# Antibody Fv variants against the HMA domain of RAN1

Target, the HMA domain of the Arabidopsis thaliana copper-transporting ATPase RAN1: LVGQFTIGGMTCAACVNSVEGILRDLPGVKRAVVALSTSLGEVEYDPNVINKDDIVNAIEDAGFEGS

Starting Fv: VH: QVQLVQSGAEVKKPGASVKVSCKASGYTFTHALIHWVRQAPGQGLEWMGRIEIINGITKYAPRLQDRVTMTRDTSTSTVYMELSSLRSEDTAVYYCAREEERAYRYYWGQGTTVTVSS VL: DVVMTQSPLSLPVTLGQPASISCKSSQSRHLIYASFDLHWFQQRPGQSPRRLIYKVSNRASGVPDRFSGSGSGTDFTLKISRVEAEDVGVYYCMQNLRGAATFGQGTRLEIK

Computed backbone of the complex, before any changes:
């Protein structure tokens, strides 16, 4: 599945790199791309392993706002 | 290695506020969470909330969210926790803890004793 | 909110013997990420806590290999293969969910 997520609180490239790294490390995530200009993350994941709530939880555990 | 240094002990009366500081010394990463955790005498650890240093976004424990405020000053690598409307049950040691890389690095301050007595 | 329940709360152990501490999360399990965001801390008498285990089973730098963590879902375990005098203290598990953290009540490890 491919999902889009709004990621609040990203203010610089270091924030983007941090969020991308966190998402790419999640079990069941195949790829993640985060764009600072739109505050969006696009995540390709295996729904049998991980769901959207897990992805939002990871974003919020990293100190950002996710939805 | 990062070292967290907290402000000194405080004695307060009920109804007052306290503001505890936590300063990182040494190398500072650009993305870190500062957690505040307190420990009443003889009790366990209670998470109070956290703040992300770069963006200032906070999350507070529901039981405390009406009384706690966390702020940061990135120019001095310092975070603050302010607890208002103090009660005797707020007597505790207050710790800051710095989390980096999703708990891969985790450092604790030395603790700040806050005593609330009339 | 999540409640983390540790057992036992008091654990007297003979030196050189193994010790085991359980941590159970009240989280109903549809959030796979939450089961990986489980950590263990040690607090020696008079000291600040320090991290022992992060993400269920990873030992923090400087933690002896006699400490190990395991578990999944809602059930997690910290084991000490051979207790030493320096292991005296209180052990806490902690789990994150939606940016909030919750500690267990603590397990006091003492030498008989």
């Amino acid at each position: 599945l491919v999902g889009q997520f709004t990621i609040g609180g990203m203010t610089c490239a270091a924030c983007v790199n941090s969020v991308e790294g966190i998402l790419r490390d999640l079990p069941g995530v195949k790829r993640a791309v985060v764009a600072l200009s739109t505050s969006l993350g696009e995540v390709e994941y295996d729904p049998n392993v991980i769901n959207k709530d897990d992805i939002v939880n990871a974003i919020e555990d990293a100190g950002f706002e996710g939805s | 290695q990062v070292q967290l240094v907290q402000s000194g002990a405080e004695v307060k009366k009920p109804g007052a506020s306290v503001k505890v500081s936590c300063k990182a010394s040494g190398y500072t990463f650009t993305h870190a969470l500062i957690h505040w955790v307190r420990q009443a005498p003889g009790q366990g650890l209670e998470w109070m909330g956290r703040i992300e240093i770069i963006n200032g976004i906070t999350k507070y424990a529901p039981r405390l969210q009406d009384r706690v405020t966390m702020t940061r000053d990135t120019s001095t690598s310092t975070v603050y926790m302010e607890l208002s409307s103090l009660r005797s049950e707020d007597t505790a040691v207050y710790y800051c803890a710095r989390e980096e890389e999703r708990a891969y690095r985790y450092y604790w301050g030395q603790g700040t004793t806050v005593t609330v007595s009339s | 909110d999540v409640v983390m329940t540790q057992s036992p709360l008091s654990l007297p152990v003979t030196l050189g013997q193994p010790a085991s501490i359980s941590c159970k999360s009240s989280q109903s399990r549809h959030l796979i990420y939450a089961s990986f965001d489980l950590h263990w801390f040690q607090q020696r008498p008079g000291q600040s806590p320090r991290r022992l285990i992060y993400k269920v089973s990873n030992r923090a730098s400087g933690v002896p290999d006699r400490f190990s963590g395991s578990g999944s879902g809602t059930d997690f375990t910290l084991k000490i293969s051979r207790v030493e005098a320096e292991d005296v203290g209180v052990y806490y598990c902690m789990q994150n969910l939606r940016g909030a953290a919750t500690f267990g009540q603590g397990t006091r490890l003492e030498i008989k």

The site covered two target helices and the loops beside them. One helix presented Cys15, Ser18, Gly21, Ile22 and Asp25. The other was strongly acidic, carrying Asp53, Asp54, Glu60 and Asp61 around Asn57, and ended in an uncharged patch formed by Ala62, Gly63 and Phe64. The antibody's heavy chain (HC) lay mainly over that patch and the first helix, while its light chain (LC) followed the acidic helix.

All structures and binding effects described here were computed, and none was measured. Residues were numbered sequentially along each chain, without an antibody numbering scheme. Each step was built on and compared with the reference, meaning the best design up to that point.

## Step 1: HC T30Y and HC L33F

Both mutations put aromatic rings into CDR-H1, where HC Thr30 had no consistent target contact and HC Leu33 rested against target Ala62. The pair amounted to a large downgrade in predicted binding and was dropped. The variant could not be placed reliably on the target, so its contacts were unknown. A ring may have been too bulky beside Ala62, but either mutation could have been responsible.

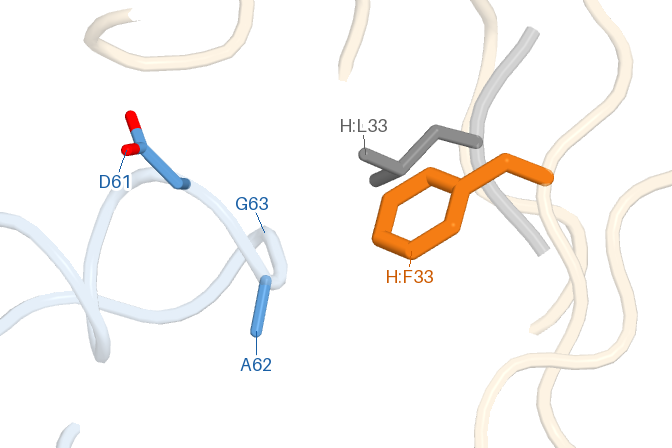
HC L33F near target Asp61, Ala62 and Gly63, with the old side chain in gray, the new one in orange and target residues in blue. Only one of the repeated predictions is pictured each time, with dashes for its possible hydrogen bonds; some don't hold up in repeat predictions, and the text doesn't count them.

## Step 2: HC H31N and HC R102L

HC His31 lay against target Ser18, Ala62 and Phe64 and hydrogen-bonded to the Ala62 backbone. HC Arg102, in CDR-H3, touched target Ile22. Adding these mutations was predicted to make binding much weaker, and the reference stood. No dependable binding geometry emerged. Asparagine can form hydrogen bonds but lacks histidine's ring, so lost packing was one possible cause, and the loss of arginine's reach and charge was another.

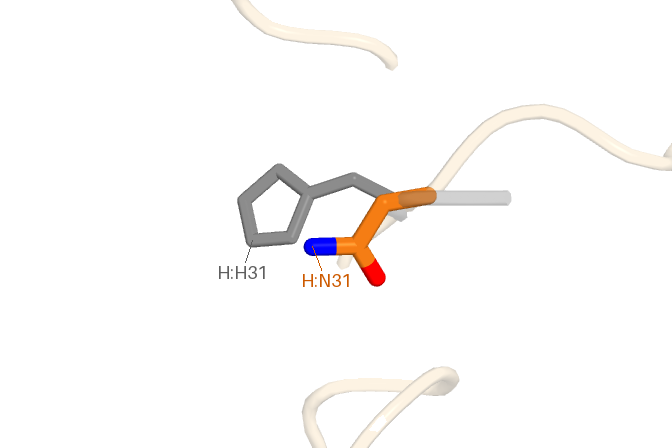
HC H31N, with the old binder overlaid on the new pose and no target residue near enough to draw.

## Step 3: LC A34Y and LC L97T

LC Ala34, in CDR-L1, only grazed target Asp54 and Asn57, as LC Leu97, in CDR-L3, did target Asn57 and Asp61. Applied to the reference, the pair was predicted to be highly detrimental to binding and was set aside. The modelled complex was uncertain, and such faint original contacts did not explain so large a loss.

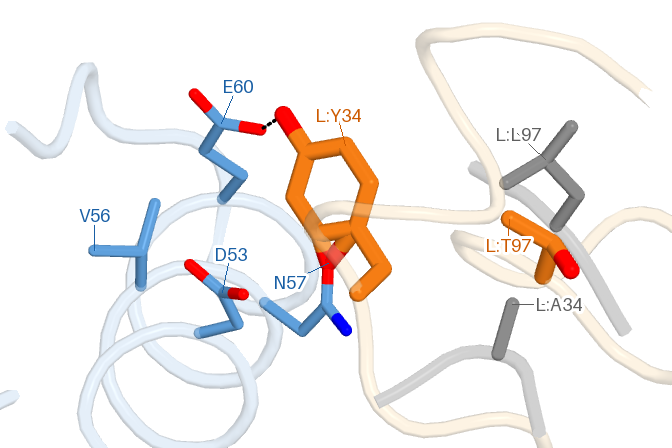
LC A34Y and L97T near target Asp53, Val56, Asn57 and Glu60, with the old binder overlaid on the new pose.

## Step 4: HC N55Y and LC I32W

HC Asn55, in CDR-H2, hydrogen-bonded to the backbones of target Gly9 and Gly63. LC Ile32 leaned on target Val49 and made a backbone hydrogen bond to target Asp54. These two aromatic replacements weakened predicted affinity and were not kept. Their contacts could not be assigned, though tyrosine seemed unlikely to reproduce the close backbone bonds of a compact amide.

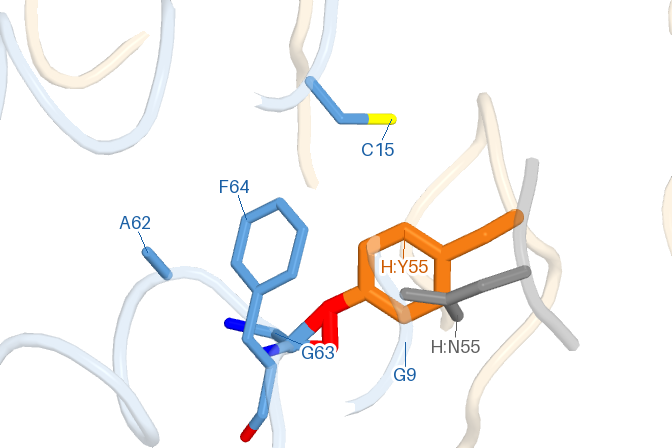
HC N55Y among target Gly9, Cys15, Ala62, Gly63 and Phe64.

## Step 5: HC H31V and LC H30T

Two histidines were replaced: HC His31, seated on target Ser18, Ala62 and Phe64, and LC His30, whose backbone bonded to target Asn51. The Fv carrying both mutations fell far short of the reference in computed binding and was discarded. Its position on the target was unresolved. Since a backbone bond can survive a side-chain change, suspicion fell more on HC Val31, which offered neither a ring nor a polar group.

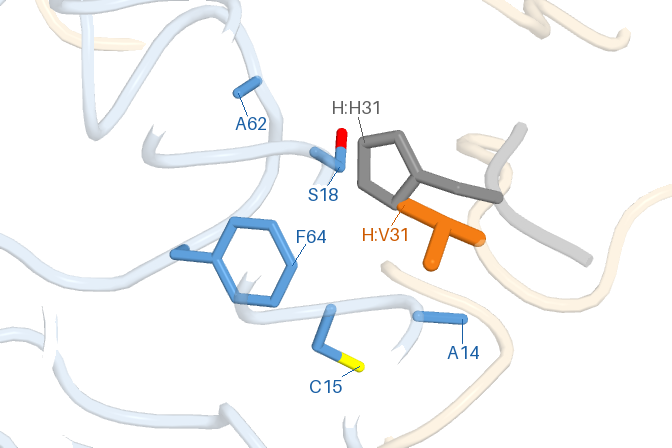
HC H31V beside target Ala14, Cys15, Ser18, Ala62 and Phe64.

## Step 6: LC H30L and LC L31D

LC His30 held target Asn51 through its backbone, and neighbouring LC Leu31 lay across target Asp53 and Asp54. Following these mutations, the target was expected to be bound about as well as by the reference, which stayed in place.

LC Leu30 made no lasting contact. LC Asp31 sat against the like charge of target Asp54 but hydrogen-bonded to target Asn57. Elsewhere, LC Arg29 gained a salt bridge to target Asp53, HC Ile54 met target Cys15, and HC Arg102 bonded to the backbone of target Ile22, while LC Tyr33 lost its hydrogen bond to target Asp61. Gains and penalties may have cancelled.

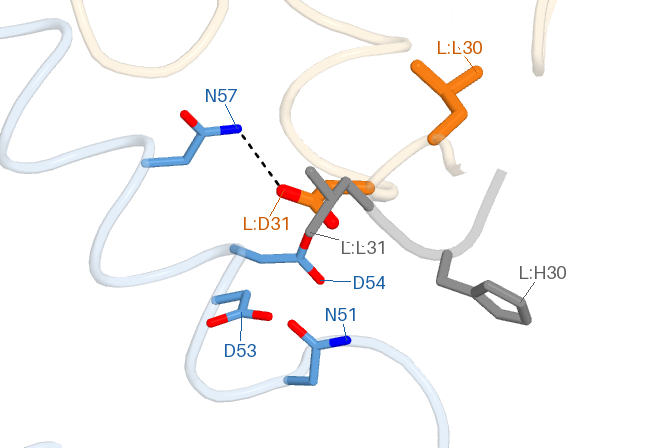
LC H30L and L31D with target Asn51, Asp53, Asp54 and Asn57.

## Step 7: LC Y33S and LC G99Y

LC Tyr33 touched target Leu26, Asp54, Asn57, Ala58 and Asp61, and hydrogen-bonded to both aspartates. The LC Gly99 backbone also bonded to Asp61. The pair represented a severe downgrade in predicted binding and was rejected. No trustworthy complex was obtained. Serine would have removed a broad packing surface, and a ring in place of glycine may have crowded CDR-L3 against the acidic helix.

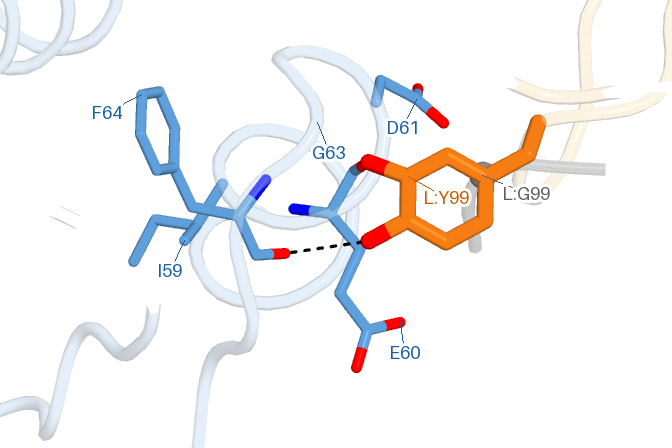
LC G99Y near target Ile59, Glu60, Asp61, Gly63 and Phe64.

## Step 8: HC I57R and LC G99Q

HC Ile57, in CDR-H2, rested on target Glu65, and LC Gly99 made its backbone bond to target Asp61. Introducing both mutations was expected to weaken binding greatly, so neither was retained. The binding geometry was unclear. Any attraction between arginine and Glu65 was apparently insufficient, perhaps because glutamine disturbed the close approach that glycine allowed.

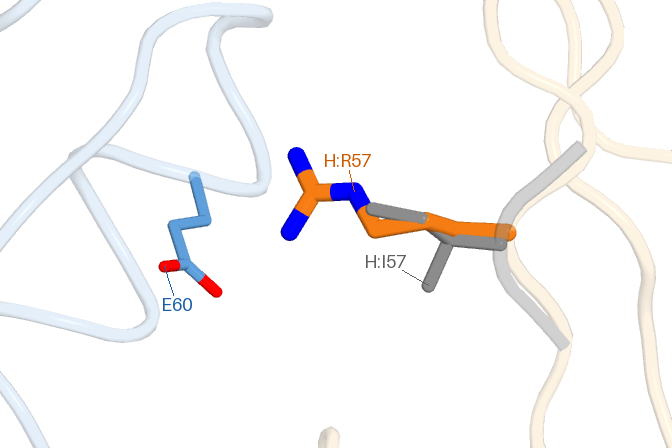
HC I57R and target Glu60, with the old binder overlaid on the new pose.

## Step 9: HC H31K and LC L31K

Lysine replaced both HC His31, on target Ser18, Ala62 and Phe64, and LC Leu31, on target Asp53 and Asp54. In this Fv, the pair was predicted to be detrimental to binding, and the reference was unchanged. The new contacts could not be read reliably. Lysine should suit two aspartates, which made its fit on the uncharged patch the likelier problem, although the effects were not separated.

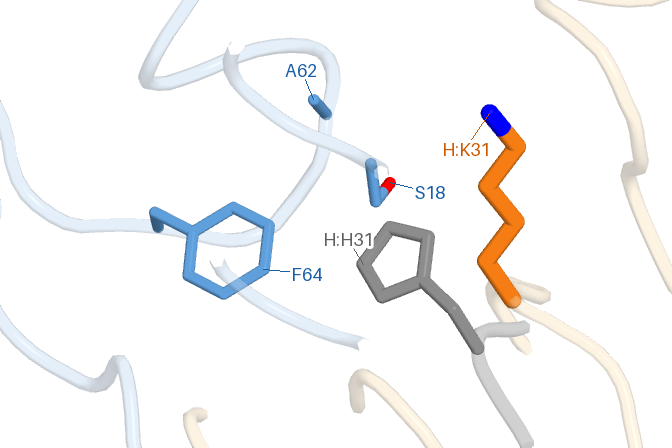
HC H31K with target Ser18, Ala62 and Phe64.

## Step 10: LC H30K and LC R98H

LC His30 had only its backbone bond to target Asn51. LC Arg98 touched target Val56, made a backbone bond to target Asn57 and formed a salt bridge with target Glu60. Together the mutations sharply lowered computed affinity and were dropped. No settled arrangement was found. Histidine, shorter and mostly neutral, would probably have lost the salt bridge.

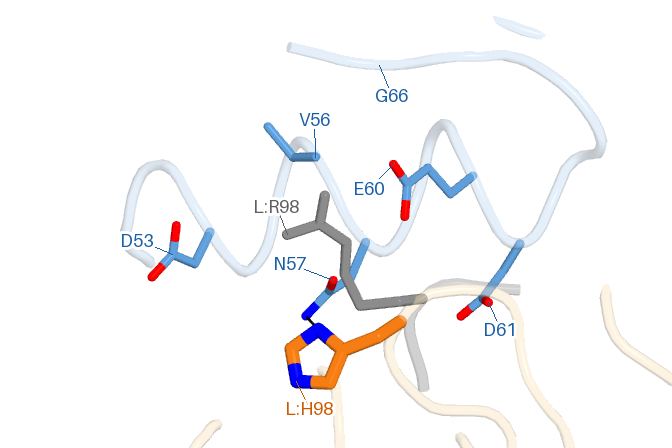
LC R98H near target Asp53, Val56, Asn57, Glu60 and Asp61.

## Step 11: HC R50I and LC L97E

HC Arg50, in CDR-H2, hydrogen-bonded to the backbone of target Glu60, while LC Leu97 brushed target Asn57 and Asp61. The variant greatly underperformed the reference in predicted binding and was not carried forward. Its placement was too uncertain to interpret. Isoleucine could not supply arginine's hydrogen bond, and both mutations made the Fv more negative near the acidic helix, which plausibly added repulsion.

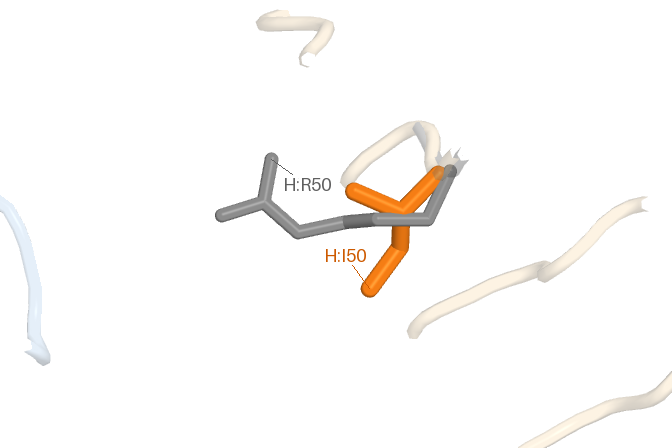
HC R50I, with the old binder overlaid on the new pose and no target residue within drawing range.

## Step 12: LC F36M and LC D37N

In CDR-L1, LC Phe36 lay against target Pro27, and LC Asp37 sat close to target Asp61. After these mutations, the target was predicted to be bound better than by the reference, and this variant became the new reference.

LC Met36 kept the Pro27 contact, while LC Asn37 had no consistent partner at this stage. Swapping a carboxylate for a similarly sized neutral amide probably relieved repulsion from Asp61, though a contribution from methionine could not be excluded.

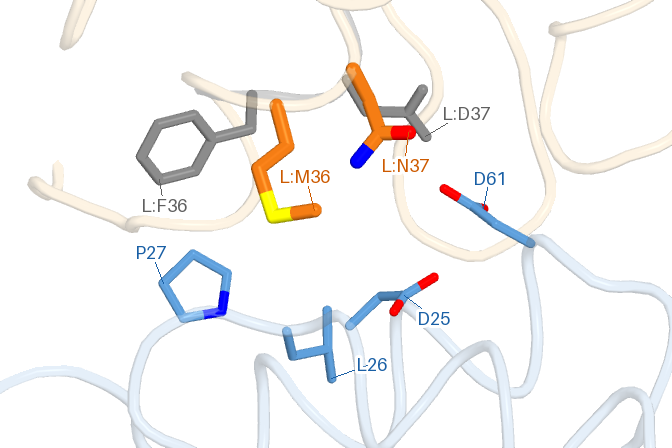
LC F36M and D37N with target Asp25, Leu26, Pro27 and Asp61.

## Step 13: LC Y33N and LC R98T

In the new reference, LC Tyr33 covered target Asp54, Asn57, Ala58 and Asp61. Both it and the LC Arg98 backbone hydrogen-bonded to Asp61. The pair was a major downgrade in modelled binding and was discarded. No reliable structure resulted. As in step 7, a small polar residue probably could not replace the tyrosine ring, but the loss of a positive charge may also have mattered.

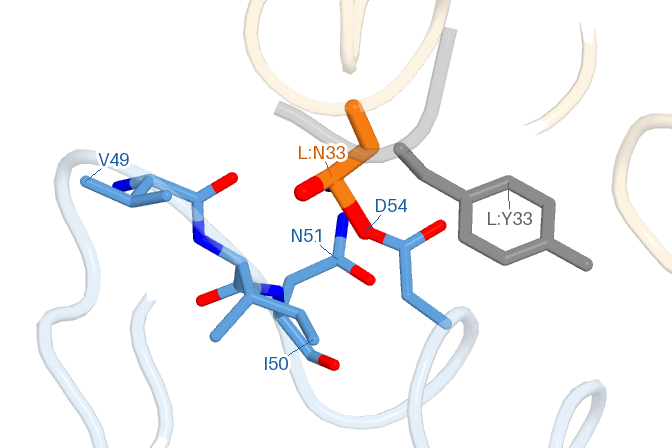
LC Y33N near target Val49, Ile50, Asn51 and Asp54, with the old binder overlaid on the new pose.

## Step 14: LC L31D and LC G99Y

LC Leu31 touched target Asp54, and LC Gly99 retained its backbone bond to target Asp61. Adding the pair probably made predicted binding weaker, so the reference was kept.

LC Asp31 faced the like charge of Asp54, and LC Tyr99 had no stable contact. HC Lys59 gained a salt bridge to target Glu60, HC Arg102 reached target Gly21, and LC Asn96 bonded to Asp61. These gains may not have covered the repulsion and the lost backbone bond.

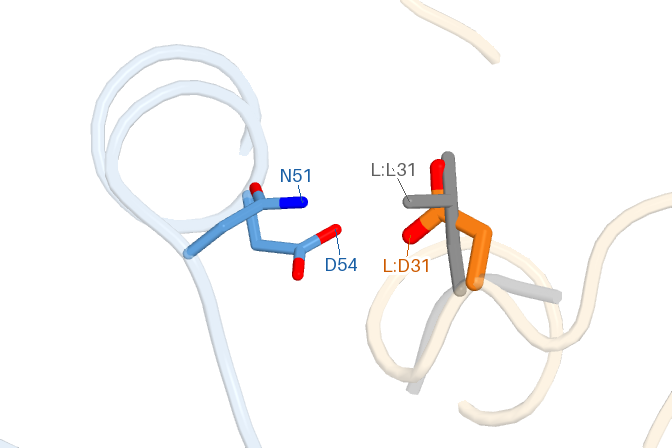
LC L31D beside target Asn51 and Asp54.

## Step 15: HC R102H and LC Y33W

HC Arg102 lay on target Ile22 and now formed a salt bridge with target Asp25. LC Tyr33 spanned the acidic helix and bonded to target Asp61. Applied together, the mutations were predicted to be very harmful to binding and were rejected. The complex was poorly defined. Histidine probably could not maintain the salt bridge, and tryptophan, though aromatic, was larger than tyrosine and lacked its hydroxyl.

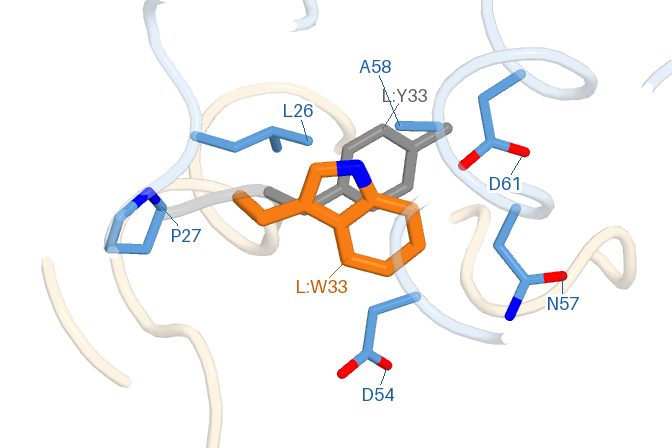
LC Y33W near target Leu26, Pro27, Asp54, Asn57, Ala58 and Asp61, with the old binder overlaid on the new pose.

## Step 16: HC Y104H and LC A100L

HC Tyr104, in CDR-H3, had no persistent target contact, and LC Ala100, in CDR-L3, only skimmed target Asp61. The pair improved predicted affinity, and both mutations entered the reference.

Neither new residue engaged the target steadily. Instead, packing was gained between HC His31 and target Ala62, HC Glu101 and target Ile22, and HC Arg102 and target Gly21, while LC Tyr33 lost its packing against Asp61. The benefit may have been indirect, through a shift in how the loops sat.

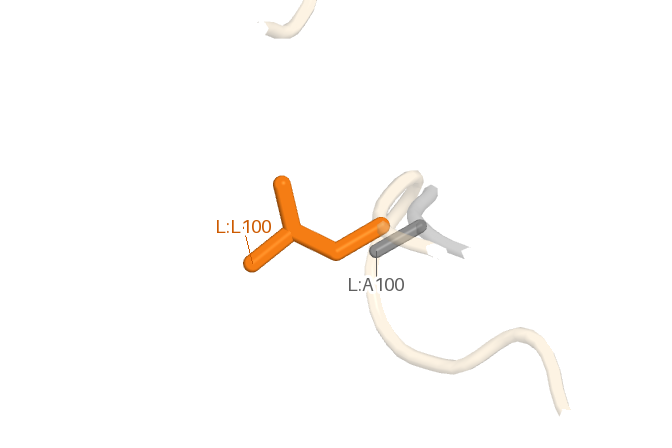
LC A100L, with no target residue near enough to draw.

## Step 17: HC E52A and LC L31D

HC Glu52, in CDR-H2, rested on target Gly63, and LC Leu31 on target Asp53 and Asp54. The Fv with both mutations probably underperformed the reference in computed binding and was set aside.

HC Ala52 still touched Gly63, and LC Asp31 bonded to target Asn57 but again sat near Asp54. HC Ile54 gained packing with target Ala14 and Phe64, as did LC Tyr33 with target Asp61. However, HC His31 and Leu33 lost their packing on target Ala62, and HC Asn55 on target Gly9. Those losses and the charge repulsion may have outweighed the gains.

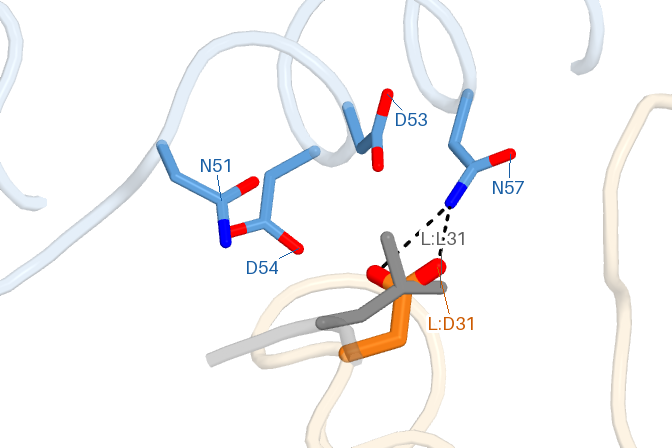
LC L31D with target Asn51, Asp53, Asp54 and Asn57.

## Step 18: HC E101V and LC N96G

HC Glu101, in CDR-H3, lay against target Ile22, while LC Asn96, in CDR-L3, made only slight contact with target Asp61. Adding these mutations was predicted to tighten binding, and the variant became the reference.

HC Val101 kept the Ile22 contact, and LC Gly96 lightly touched target Asn57 and Asp61. Valine was plausibly a better partner for a hydrophobic isoleucine, and it removed a negative charge facing an acidic target. The share due to glycine was not isolated.

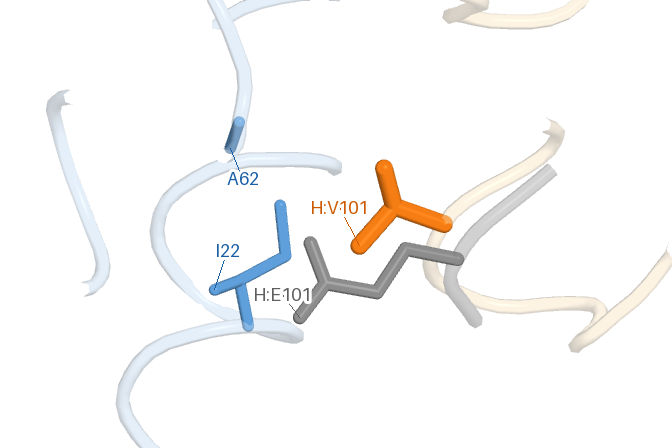
HC E101V with target Ile22 and Ala62.

## Step 19: HC E52M and LC L100N

HC Glu52 touched target Gly63, and LC Leu100 just reached target Asp61. Following these mutations, the target was expected to be bound about as well as before, and the reference was retained.

HC Met52 covered both Gly63 and target Phe64, while LC Asn100 had no regular contact. HC His31 gained a hydrogen bond to target Ser18, and HC Lys59 a salt bridge to target Glu60. HC Val101 moved from target Ile22 to Ala62, which HC Leu33 released. Contacts appeared to have been traded without net benefit.

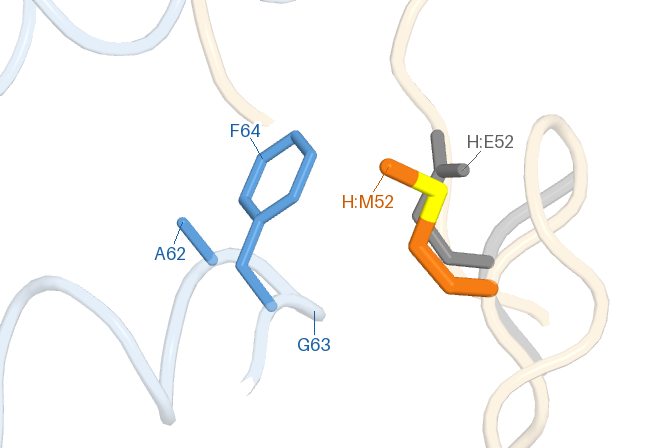
HC E52M beside target Ala62, Gly63 and Phe64.

## The final design

The best design was the step 18 variant, with far better predicted binding than the start and a confidently modelled interface. It carried HC E101V and Y104H together with LC F36M, D37N, N96G and A100L.

Final Fv: VH: QVQLVQSGAEVKKPGASVKVSCKASGYTFTHALIHWVRQAPGQGLEWMGRIEIINGITKYAPRLQDRVTMTRDTSTSTVYMELSSLRSEDTAVYYCAREEVRAHRYYWGQGTTVTVSS VL: DVVMTQSPLSLPVTLGQPASISCKSSQSRHLIYASMNLHWFQQRPGQSPRRLIYKVSNRASGVPDRFSGSGSGTDFTLKISRVEAEDVGVYYCMQGLRGLATFGQGTRLEIK

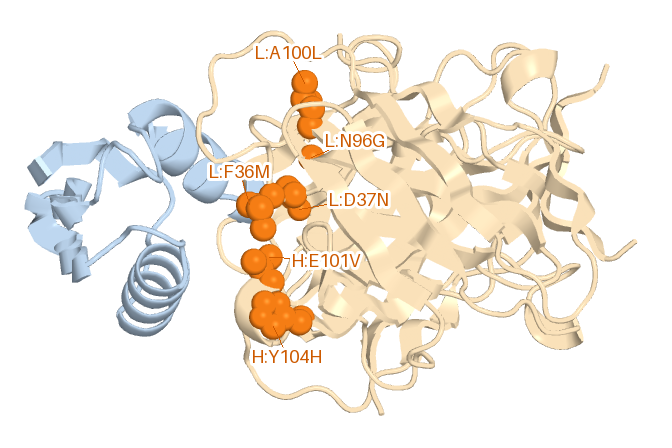
The whole final complex, with the target in pale blue, the Fv in pale orange and side chains that differ from the start as orange spheres.

## What the predictions favored

On the target's Ala62–Phe64 patch, the predictions favored a ring able to hydrogen-bond at HC His31 and an aliphatic side chain at HC Leu33. Nearby, HC Arg50 and Asn55 supplied polar groups for the target backbone, while HC Ile54 and Ile57 packed against target Cys15 and Glu65. Along the first helix, the preferred pairing was hydrophobic HC Val101 on target Ile22 and long, positive HC Arg102 reaching target Asp25.

The acidic helix and the loop before it were held largely by backbone hydrogen bonds from LC His30, Ile32, Tyr33, Arg98 and Gly99. The favored LC side chains were leucine at 31, tyrosine at 33 (finally against target Pro27, Ile50 and Asp54), arginine at 98 and a neutral amide at 37, which bonded to target Asp61 in the final model. Glycine was preferred at LC 99.

Because mutations came in pairs, these individual preferences remained inferences. Overall, the predictions argued against placing acidic side chains near target Asp54 or Asp61, adding bulk at LC Gly99, or replacing HC His31, HC Arg102, LC Tyr33 or LC Arg98. They favored keeping those anchors and removing negative charge from the binder around them.